Q: The target is the ubiquitin-like domain-containing protein from Jimgerdemannia flammicorona, with this sequence: MSAANGQDDEKLRDNKFNPSPDDISIKFRLLDGNVTSLVFKKSTTLTLVYDKLDRGFNSGGAIYTLSRLIDKEEYDDLTDRDEETLEELGIREGSELIMVKSP

The starting nanobody, numbered sequentially along its chain, is: QVQLVESGGGLVQAGGSLRLSCAASGSIISISTFGWYRQAPGKQRELVATIRALGSTNYADSVKGRFTISRDNAKNTVYLQMNSLKPEDTAVYYCRHYAGSRPSRPAYWGQGTQVTVSS

Predicted starting complex, target first:
């Protein structure tokens, strides 16, 4: 039997063209050792990622760098790439970034 | 191309204050991150303060609470207010603009300004 419910609105939404591929979830290991996940659009620049971290996840205001986890113990330093997008950096769904306090 | 002009360095007694300025041209400061670095003789250049495009700031432990980085987007200028100066703060101070991605990005640095803190 045909059931008229609210799911028809979902089938007509234009956002189905680009809802999941544009949003990526990134895991962050914070300076305090805690881990959190944040969602960004892949077009987000690293500058805006830093802004998000600085406003909500760096209460001590310490200078830090971001490194991308490549392998179990291998990291790729993202310093000096502030104006690249997450997509340009190769950061994708499930990537892990680590905040490392600068000396 | 970006040009950075630093000023405000000099000789100051311990406990004193100085304000450094970094005037930028050829760049839109409102979308850029800036940093102040310093280099003492025989030491590596170290980052002491950063200010990001949306205004958040970070400091090295050695200067936190004494130094304040700020920006005036209308004047395209970044400042470093240095208070409670110590002889250990003696160094050449450099302003750096963070632009573009590696390896196509040249480092944009000022010429440096000498800060000397006498005991």
């Amino acid at each position: 039997m045909s059931a008229a419910n609210g799911q028809d609105d979902e089938k007509l939404r234009d956002n189905k063209f680009n809802p999941s591929p544009d949003d990526i979830s990134i895991k962050f290991r914070l300076l305090d050792g805690n881990v959190t996940s944040l969602v960004f659009k892949k077009s987000t620049t690293l500058t805006l990622v830093y802004d998000k971290l600085d406003r909500g996840f760096n209460s001590g205001g310490a200078i830090y760098t971001l490194s991308r986890l490549i392998d179990k113990e291998e990291y790729d330093d993202l310093t000096d790439r502030d104006e690249e997008t997450l997509e340009e950096l190769g950061i994708r769904e499930g990537s892990e970034l680590i905040m490392v306090k600068s000396p | 191309q970006v040009q950075l002009v630093e000023s405000g360095g000099g000789l100051v007694q311990a406990g004193g204050s100085l304000r450094l300025s970094c005037a930028a041209s050829g760049s839109i400061i409102s979308i850029s991150t800036f940093g102040w670095y310093r280099q003492a003789p025989g030491k590596q250049r170290e980052l002491v303060a950063t200010i990001r495009a949306l205004g958040s700031t970070n400091y090295a432990d050695s200067v936190k609470g004494r130094f304040t980085i700020s920006r005036d987007n209308a004047k395209n200028t970044v400042y470093l207010q240095m208070n409670s100066l110590k002889p250990e703060d003696t160094a050449v101070y450099y302003c750096r603009h963070y632009a573009g991605s590696r390896p196509s990005r040249p480092a944009y640095w000022g010429q440096g300004t000498q800060v000397t803190v006498s005991s």

A: All the structures and binding effects discussed here are predicted by computation, not measured.

Q: What does glycine do in place of the nanobody's Ala99, a CDR3 residue that grazes the target's Glu83?

A: Predicted affinity is about unchanged, so the starting design remains the parent. Glycine brushes target Asp80 instead, while the nanobody's Arg52 loses a salt bridge to target Asp54 and its Leu54 loses a backbone hydrogen bond to target Arg55. The alanine's methyl group seems to contribute little in this setting.

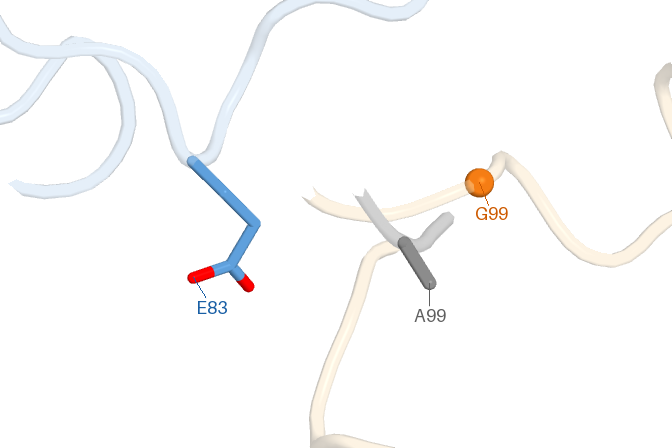
Glycine (orange) in place of Ala99 (gray), with target Glu83 (blue). These views use one predicted model apiece and draw its polar contacts as dashes; only those that persist from model to model count as bonds in the text.

Q: In CDR2, Asn58 packs against the target's Ala62 and Ile63. What about glycine there?

A: Predicted affinity rises, and this variant becomes the parent. Gly58 only skims target Gly61, Ala62 and Ile63, and the nanobody's Ser32 loses its hydrogen bond to target Glu83. The contacts don't explain the gain, though glycine may let the backbone settle more comfortably against this target loop.

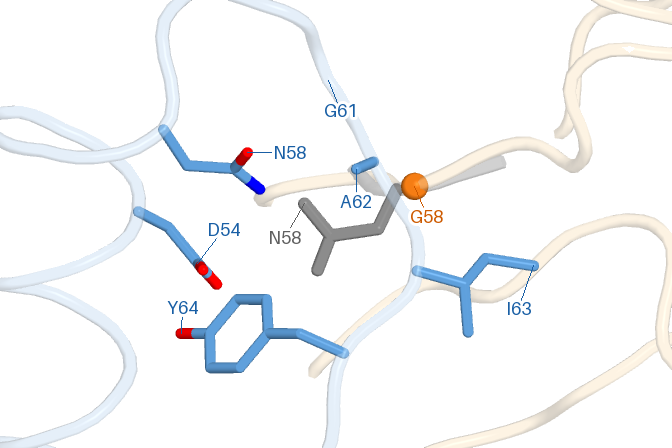
Glycine in place of nanobody Asn58, near target Gly61, Ala62 and Ile63.

Q: And proline in place of Ala53, which makes faint contact with target Thr47 from CDR2?

A: That lowers predicted affinity, and the parent stays. Proline packs against Thr47, but the nanobody's Thr33 loses its hydrogen bond to target Asp82. The rigid ring may shift the neighboring loops.

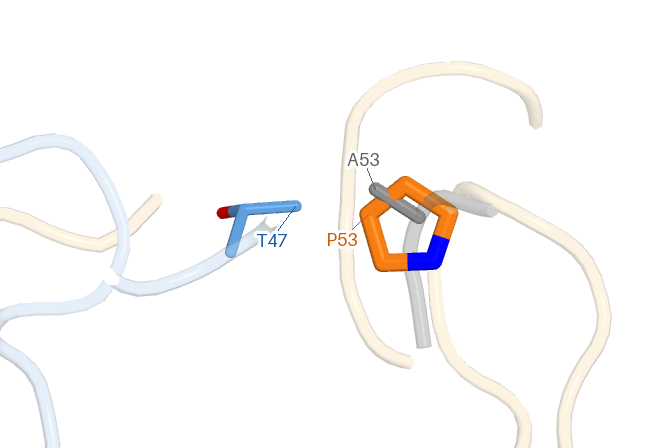
Proline in place of Ala53, beside target Thr47.

Q: Suppose proline replaces Gly58, which skims target Gly61, Ala62 and Ile63.

A: Predicted affinity falls, so glycine stays. Proline packs on Ile63, the nanobody's Tyr59 gains a backbone hydrogen bond to that residue, and other CDR2 packing increases. Added contact evidently isn't enough. Since glycine outdoes both asparagine and proline, small size or backbone freedom probably matters here.

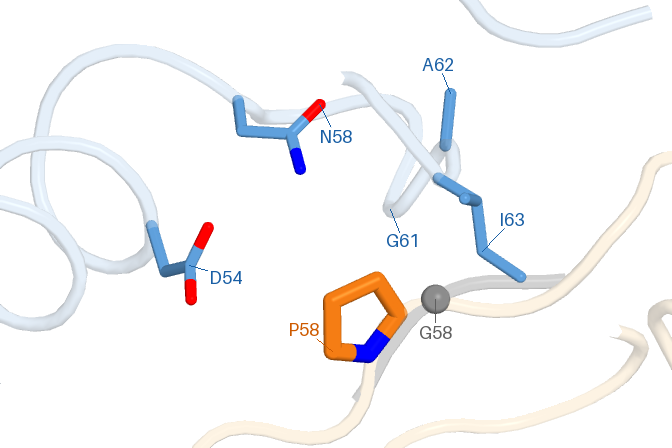
Proline in place of Gly58, near target Gly61, Ala62 and Ile63.

Q: Arg52 in CDR2 packs on Tyr50 and forms a salt bridge with Asp54, both in a target helix. How does histidine fare there?

A: Predicted affinity falls sharply, and the mutation is dropped. No reliable binding arrangement emerges. Histidine is shorter and mostly uncharged, so it probably cannot replace arginine's link to the aspartate.

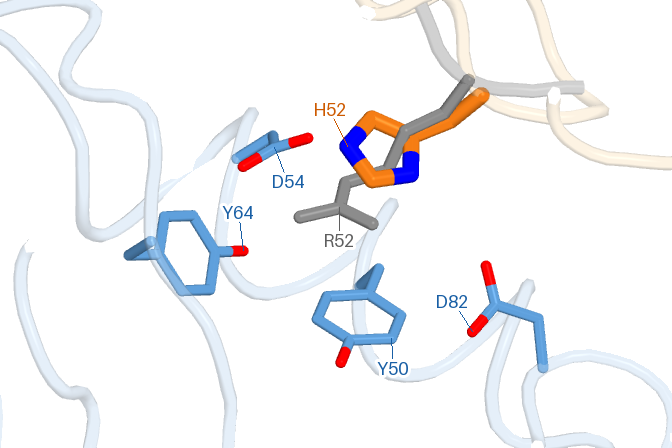
Histidine in place of Arg52, with target Tyr50, Asp54, Tyr64 and Asp82.

Q: What about aspartate in place of Gly100, which lightly touches target Asp80 and Arg81 from CDR3?

A: The variant is set aside, as predicted affinity falls. The aspartate lies close to target Glu83, so repulsion between negative charges is a likely contributor. Losing glycine's flexibility may also count.

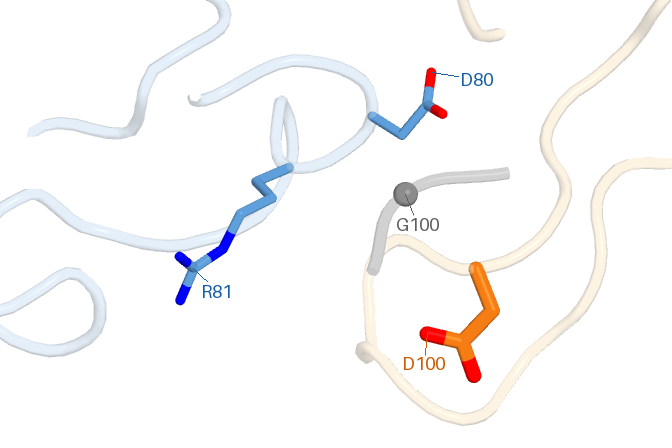
Aspartate in place of Gly100, near target Asp80 and Arg81.

Q: Arg96, also in CDR3, forms a salt bridge with target Asp80. What happens with lysine?

A: Predicted affinity falls, and arginine is retained. Lysine keeps the charge but finds no lasting contact with the target. Arginine's longer reach and broad, hydrogen-bonding tip appear necessary for this bridge.

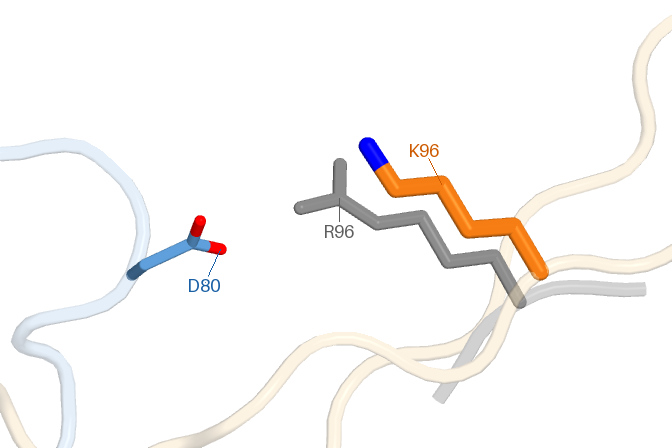
Lysine in place of Arg96, with target Asp80.

Q: Back at Gly100, with its light contact to target Asp80 and Arg81, what does valine do?

A: It reduces predicted affinity and is not kept. Valine only grazes target Asp80 and Glu83. Since a neutral side chain also costs something, the position probably needs glycine's compactness or backbone geometry.

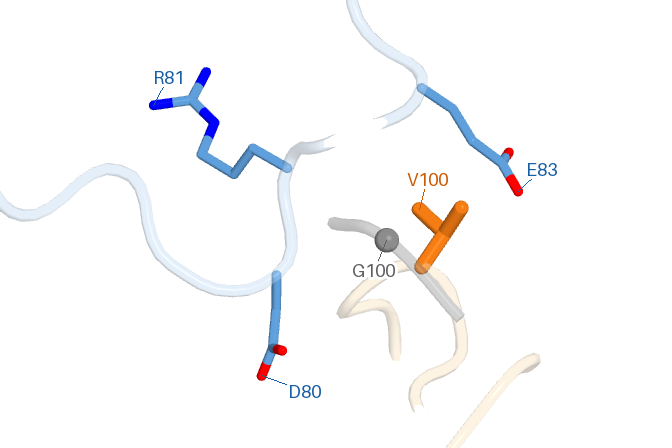
Valine in place of Gly100, near target Asp80, Arg81 and Glu83.

Q: Tyr59 in CDR2 makes a backbone-to-backbone hydrogen bond with target Gly61. What if it becomes asparagine?

A: Predicted affinity holds steady, and the parent is unchanged. Asparagine makes the same bond, which needs no particular side chain.

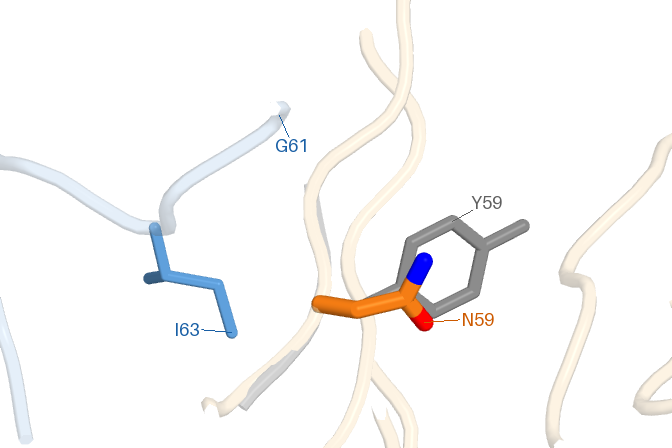
Asparagine in place of Tyr59, with target Gly61 and Ile63.

Q: And histidine in place of Tyr59, at that same backbone link to target Gly61?

A: Again predicted affinity hardly moves, and tyrosine stays. The bond persists with all three residues, suggesting that the main chain does the work here.

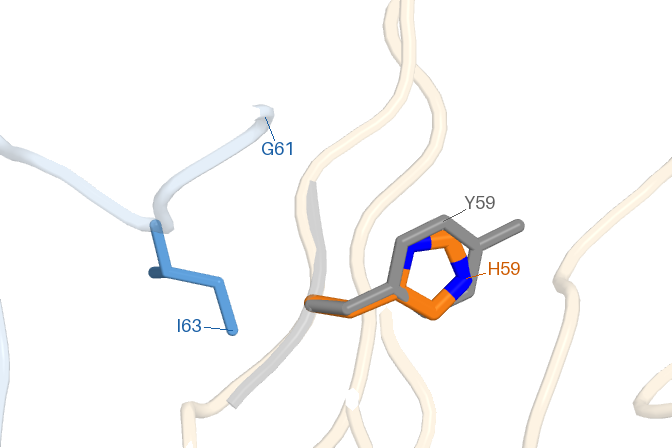
Histidine in place of Tyr59, with target Gly61 and Ile63.

Q: What does isoleucine do in place of Arg52, the partner of target Tyr50 and Asp54?

A: There is a large fall in predicted affinity, so arginine stays. The nanobody docks differently, with isoleucine against target Asp54 and Gly61. A hydrocarbon side chain cannot form the salt bridge, which likely helps fix the orientation.

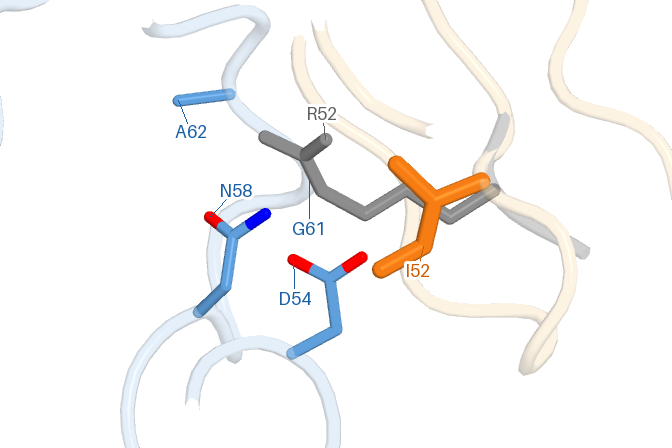
Isoleucine in place of Arg52, near target Asp54 and Gly61, with the old binder overlaid on the new pose.

Q: The nanobody's Leu54, in CDR2, rests on Thr47 and Asp51 of the target helix. What about phenylalanine?

A: Predicted affinity falls steeply, and leucine is retained. The ring packs on target Leu48 and Asp51, leaving Thr47. That shift alone doesn't explain so large a loss, but a broad, flat ring may fit the helix surface poorly.

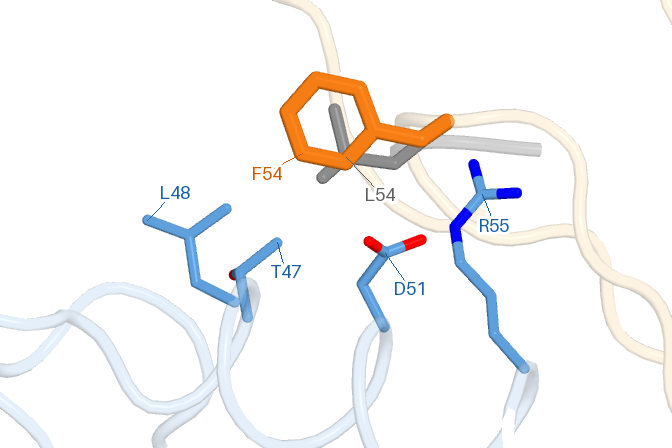
Phenylalanine in place of Leu54, with target Thr47, Leu48, Asp51 and Arg55.

Q: Tyr98 in CDR3 packs against target Asp80. What follows from phenylalanine in its place?

A: A rise in predicted affinity makes this the new parent. The ring now packs on target Thr79. The nanobody's Ala99 gains packing and a backbone hydrogen bond with Asp80, and its Gly100 bonds backbone to backbone with target Asp82. Removing the hydroxyl apparently lets the ring reseat and draws CDR3 along this loop.

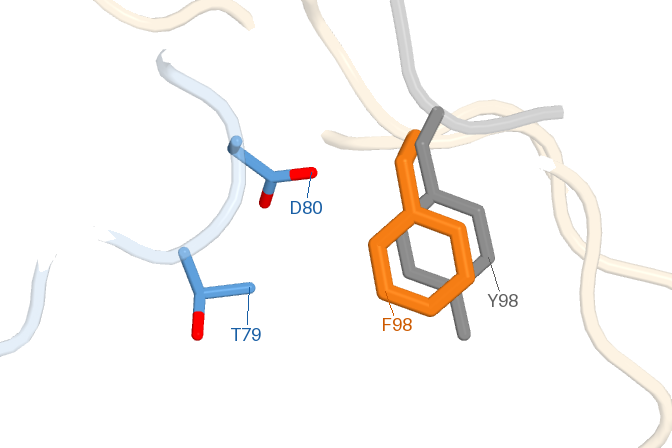
Phenylalanine in place of Tyr98, with target Thr79 and Asp80.

Q: What if leucine replaces that Phe98 on target Thr79?

A: Predicted affinity falls, so phenylalanine stays. Leucine merely brushes target Asp80, and the new contacts of the nanobody's Ala99 and Gly100 disappear, although its Arg52 gains a salt bridge to target Asp82. Hydrophobicity alone seems insufficient, and the ring's shape probably positions the loop.

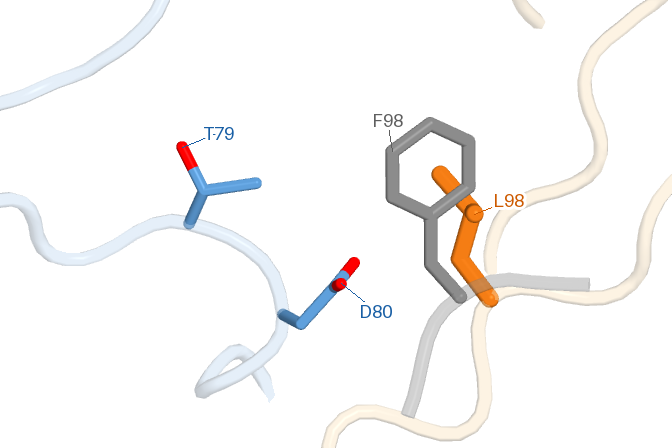
Leucine in place of Phe98, with target Thr79 and Asp80.

Q: Ala99 now packs on target Asp80 and hydrogen-bonds to it through the backbone. How does glycine fare in this parent?

A: This time predicted affinity falls, and alanine stays. The backbone bond survives, but the packing goes, as does the bond from nanobody Gly100 to target Asp82. The nanobody's Arg102 leaves target Arg81 for a salt bridge with Glu88. A methyl group that was dispensable earlier now seems to steady the reseated loop.

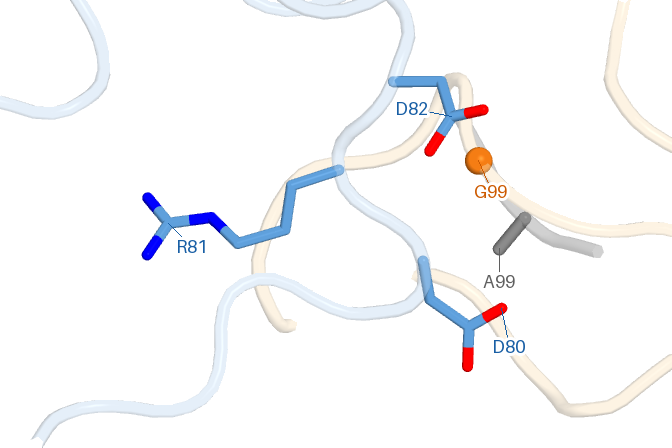
Glycine in place of Ala99, with target Asp80, Arg81 and Asp82.

Q: Next along CDR3, Ser101 packs against target Glu84. What does glutamate do there?

A: It brings a large fall in predicted affinity and is discarded. Glutamate makes no stable contact, and the nanobody's Phe98 and Ala99 lose their hold on target Thr79 and Asp80. This acidic target loop probably repels the added charge, dislodging the neighbors too.

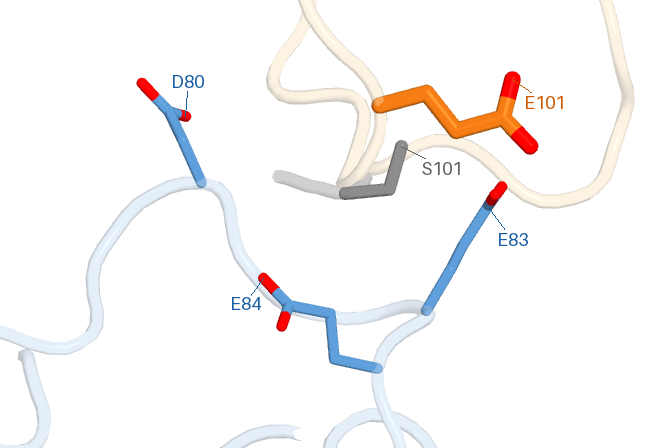
Glutamate in place of Ser101, near target Asp80, Glu83 and Glu84.

Q: In CDR2, Ser56 packs on target Asp54 and hydrogen-bonds to it. What about threonine?

A: Predicted affinity rises, and the variant becomes the parent. Threonine keeps both interactions and also packs on target Arg55, while the nanobody's Arg52 adds packing against Asp54. The extra methyl group likely improves the fit to the helix without sacrificing the hydroxyl.

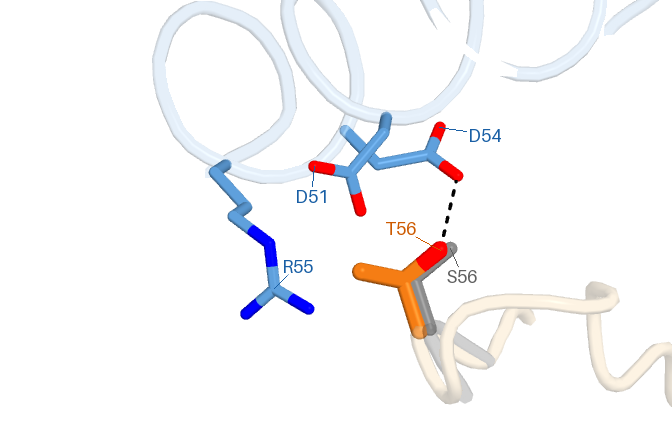
Threonine in place of Ser56, with target Asp51, Asp54 and Arg55.

Q: Arg52 now packs on target Tyr50 and Asp54 and keeps its salt bridge to the latter. What happens with tryptophan in its place?

A: Predicted affinity falls far below the parent's, so arginine remains. The nanobody adopts another orientation, with tryptophan on target Asp54, Ala62 and Ile63. Like histidine and isoleucine, it lacks arginine's long, positively charged side chain, and bulk appears to be no substitute.

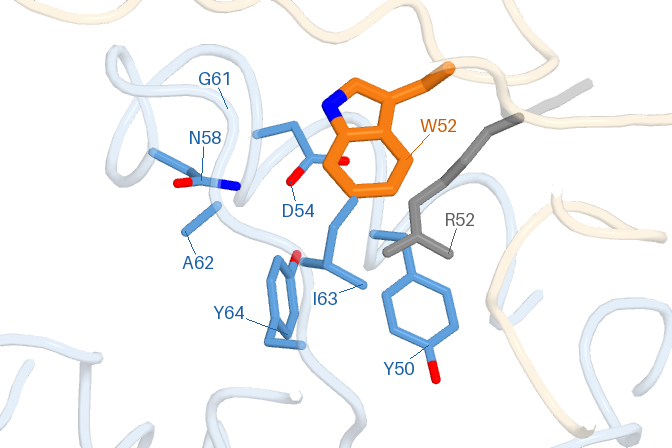
Tryptophan in place of Arg52, with target Tyr50, Asp54, Ala62 and Ile63.

Q: Arg102 in CDR3 hydrogen-bonds to the backbone of target Asp77 and Thr79 and packs on Arg81. What does serine do there?

A: Predicted affinity is essentially level, and the parent stands. Serine only grazes target Asp80, so the arginine's contacts seem to bring little net benefit. Its proximity to the positive Arg81 may offset them.

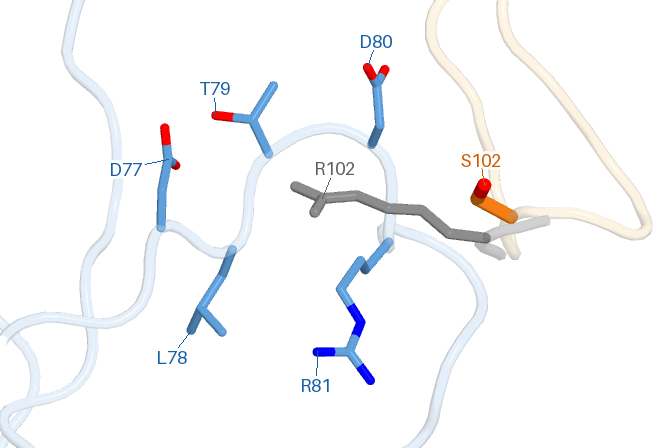
Serine in place of Arg102, beside target residues Asp77 through Arg81.

Q: Which design is best overall?

A: The one with glycine in place of Asn58, phenylalanine in place of Tyr98 and threonine in place of Ser56. Its predicted affinity is far above the starting design's, and its interface is modelled with confidence. Its sequence is: QVQLVESGGGLVQAGGSLRLSCAASGSIISISTFGWYRQAPGKQRELVATIRALGTTGYADSVKGRFTISRDNAKNTVYLQMNSLKPEDTAVYYCRHFAGSRPSRPAYWGQGTQVTVSS

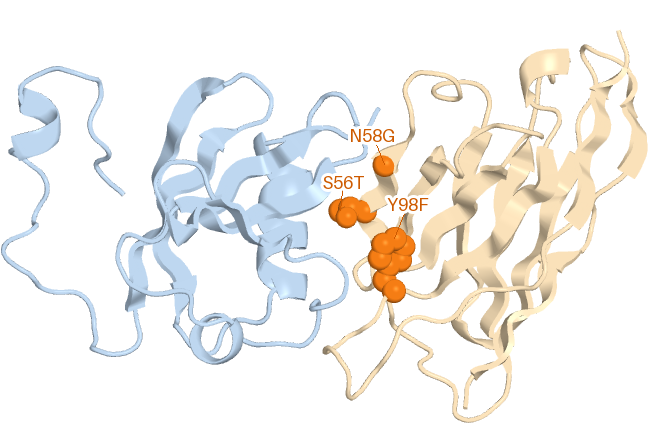
The final complex, with the target pale blue, the nanobody pale orange and the side chains that differ from the start as orange spheres.

Q: What does this target want from a binder?

A: Against the target's helix, the predictions favor a CDR2 with arginine at 52 to pair with target Asp54, leucine at 54 on target Thr47 and Asp51, and threonine at 56 for both a hydrogen bond and packing. Beside the target's Gly61 loop, they favor glycine at binder position 58, while 59 binds through its backbone and tolerates different side chains.

Along the target's acidic loop, they favor a CDR3 with arginine at 96 reaching target Asp80 and phenylalanine at 98 on target Thr79. Small residues follow, Ala99, Gly100 and Ser101, lying close enough for backbone hydrogen bonds at 99 and 100. Position 102 can do without its arginine.

The predictions argue against replacing the binder's Arg52 or Arg96, and against proline at 53 or 58, phenylalanine at 54, aspartate or valine at 100, and glutamate at 101. More contacts alone do not ensure higher predicted affinity, and a residue that seems dispensable can matter once its neighbor changes.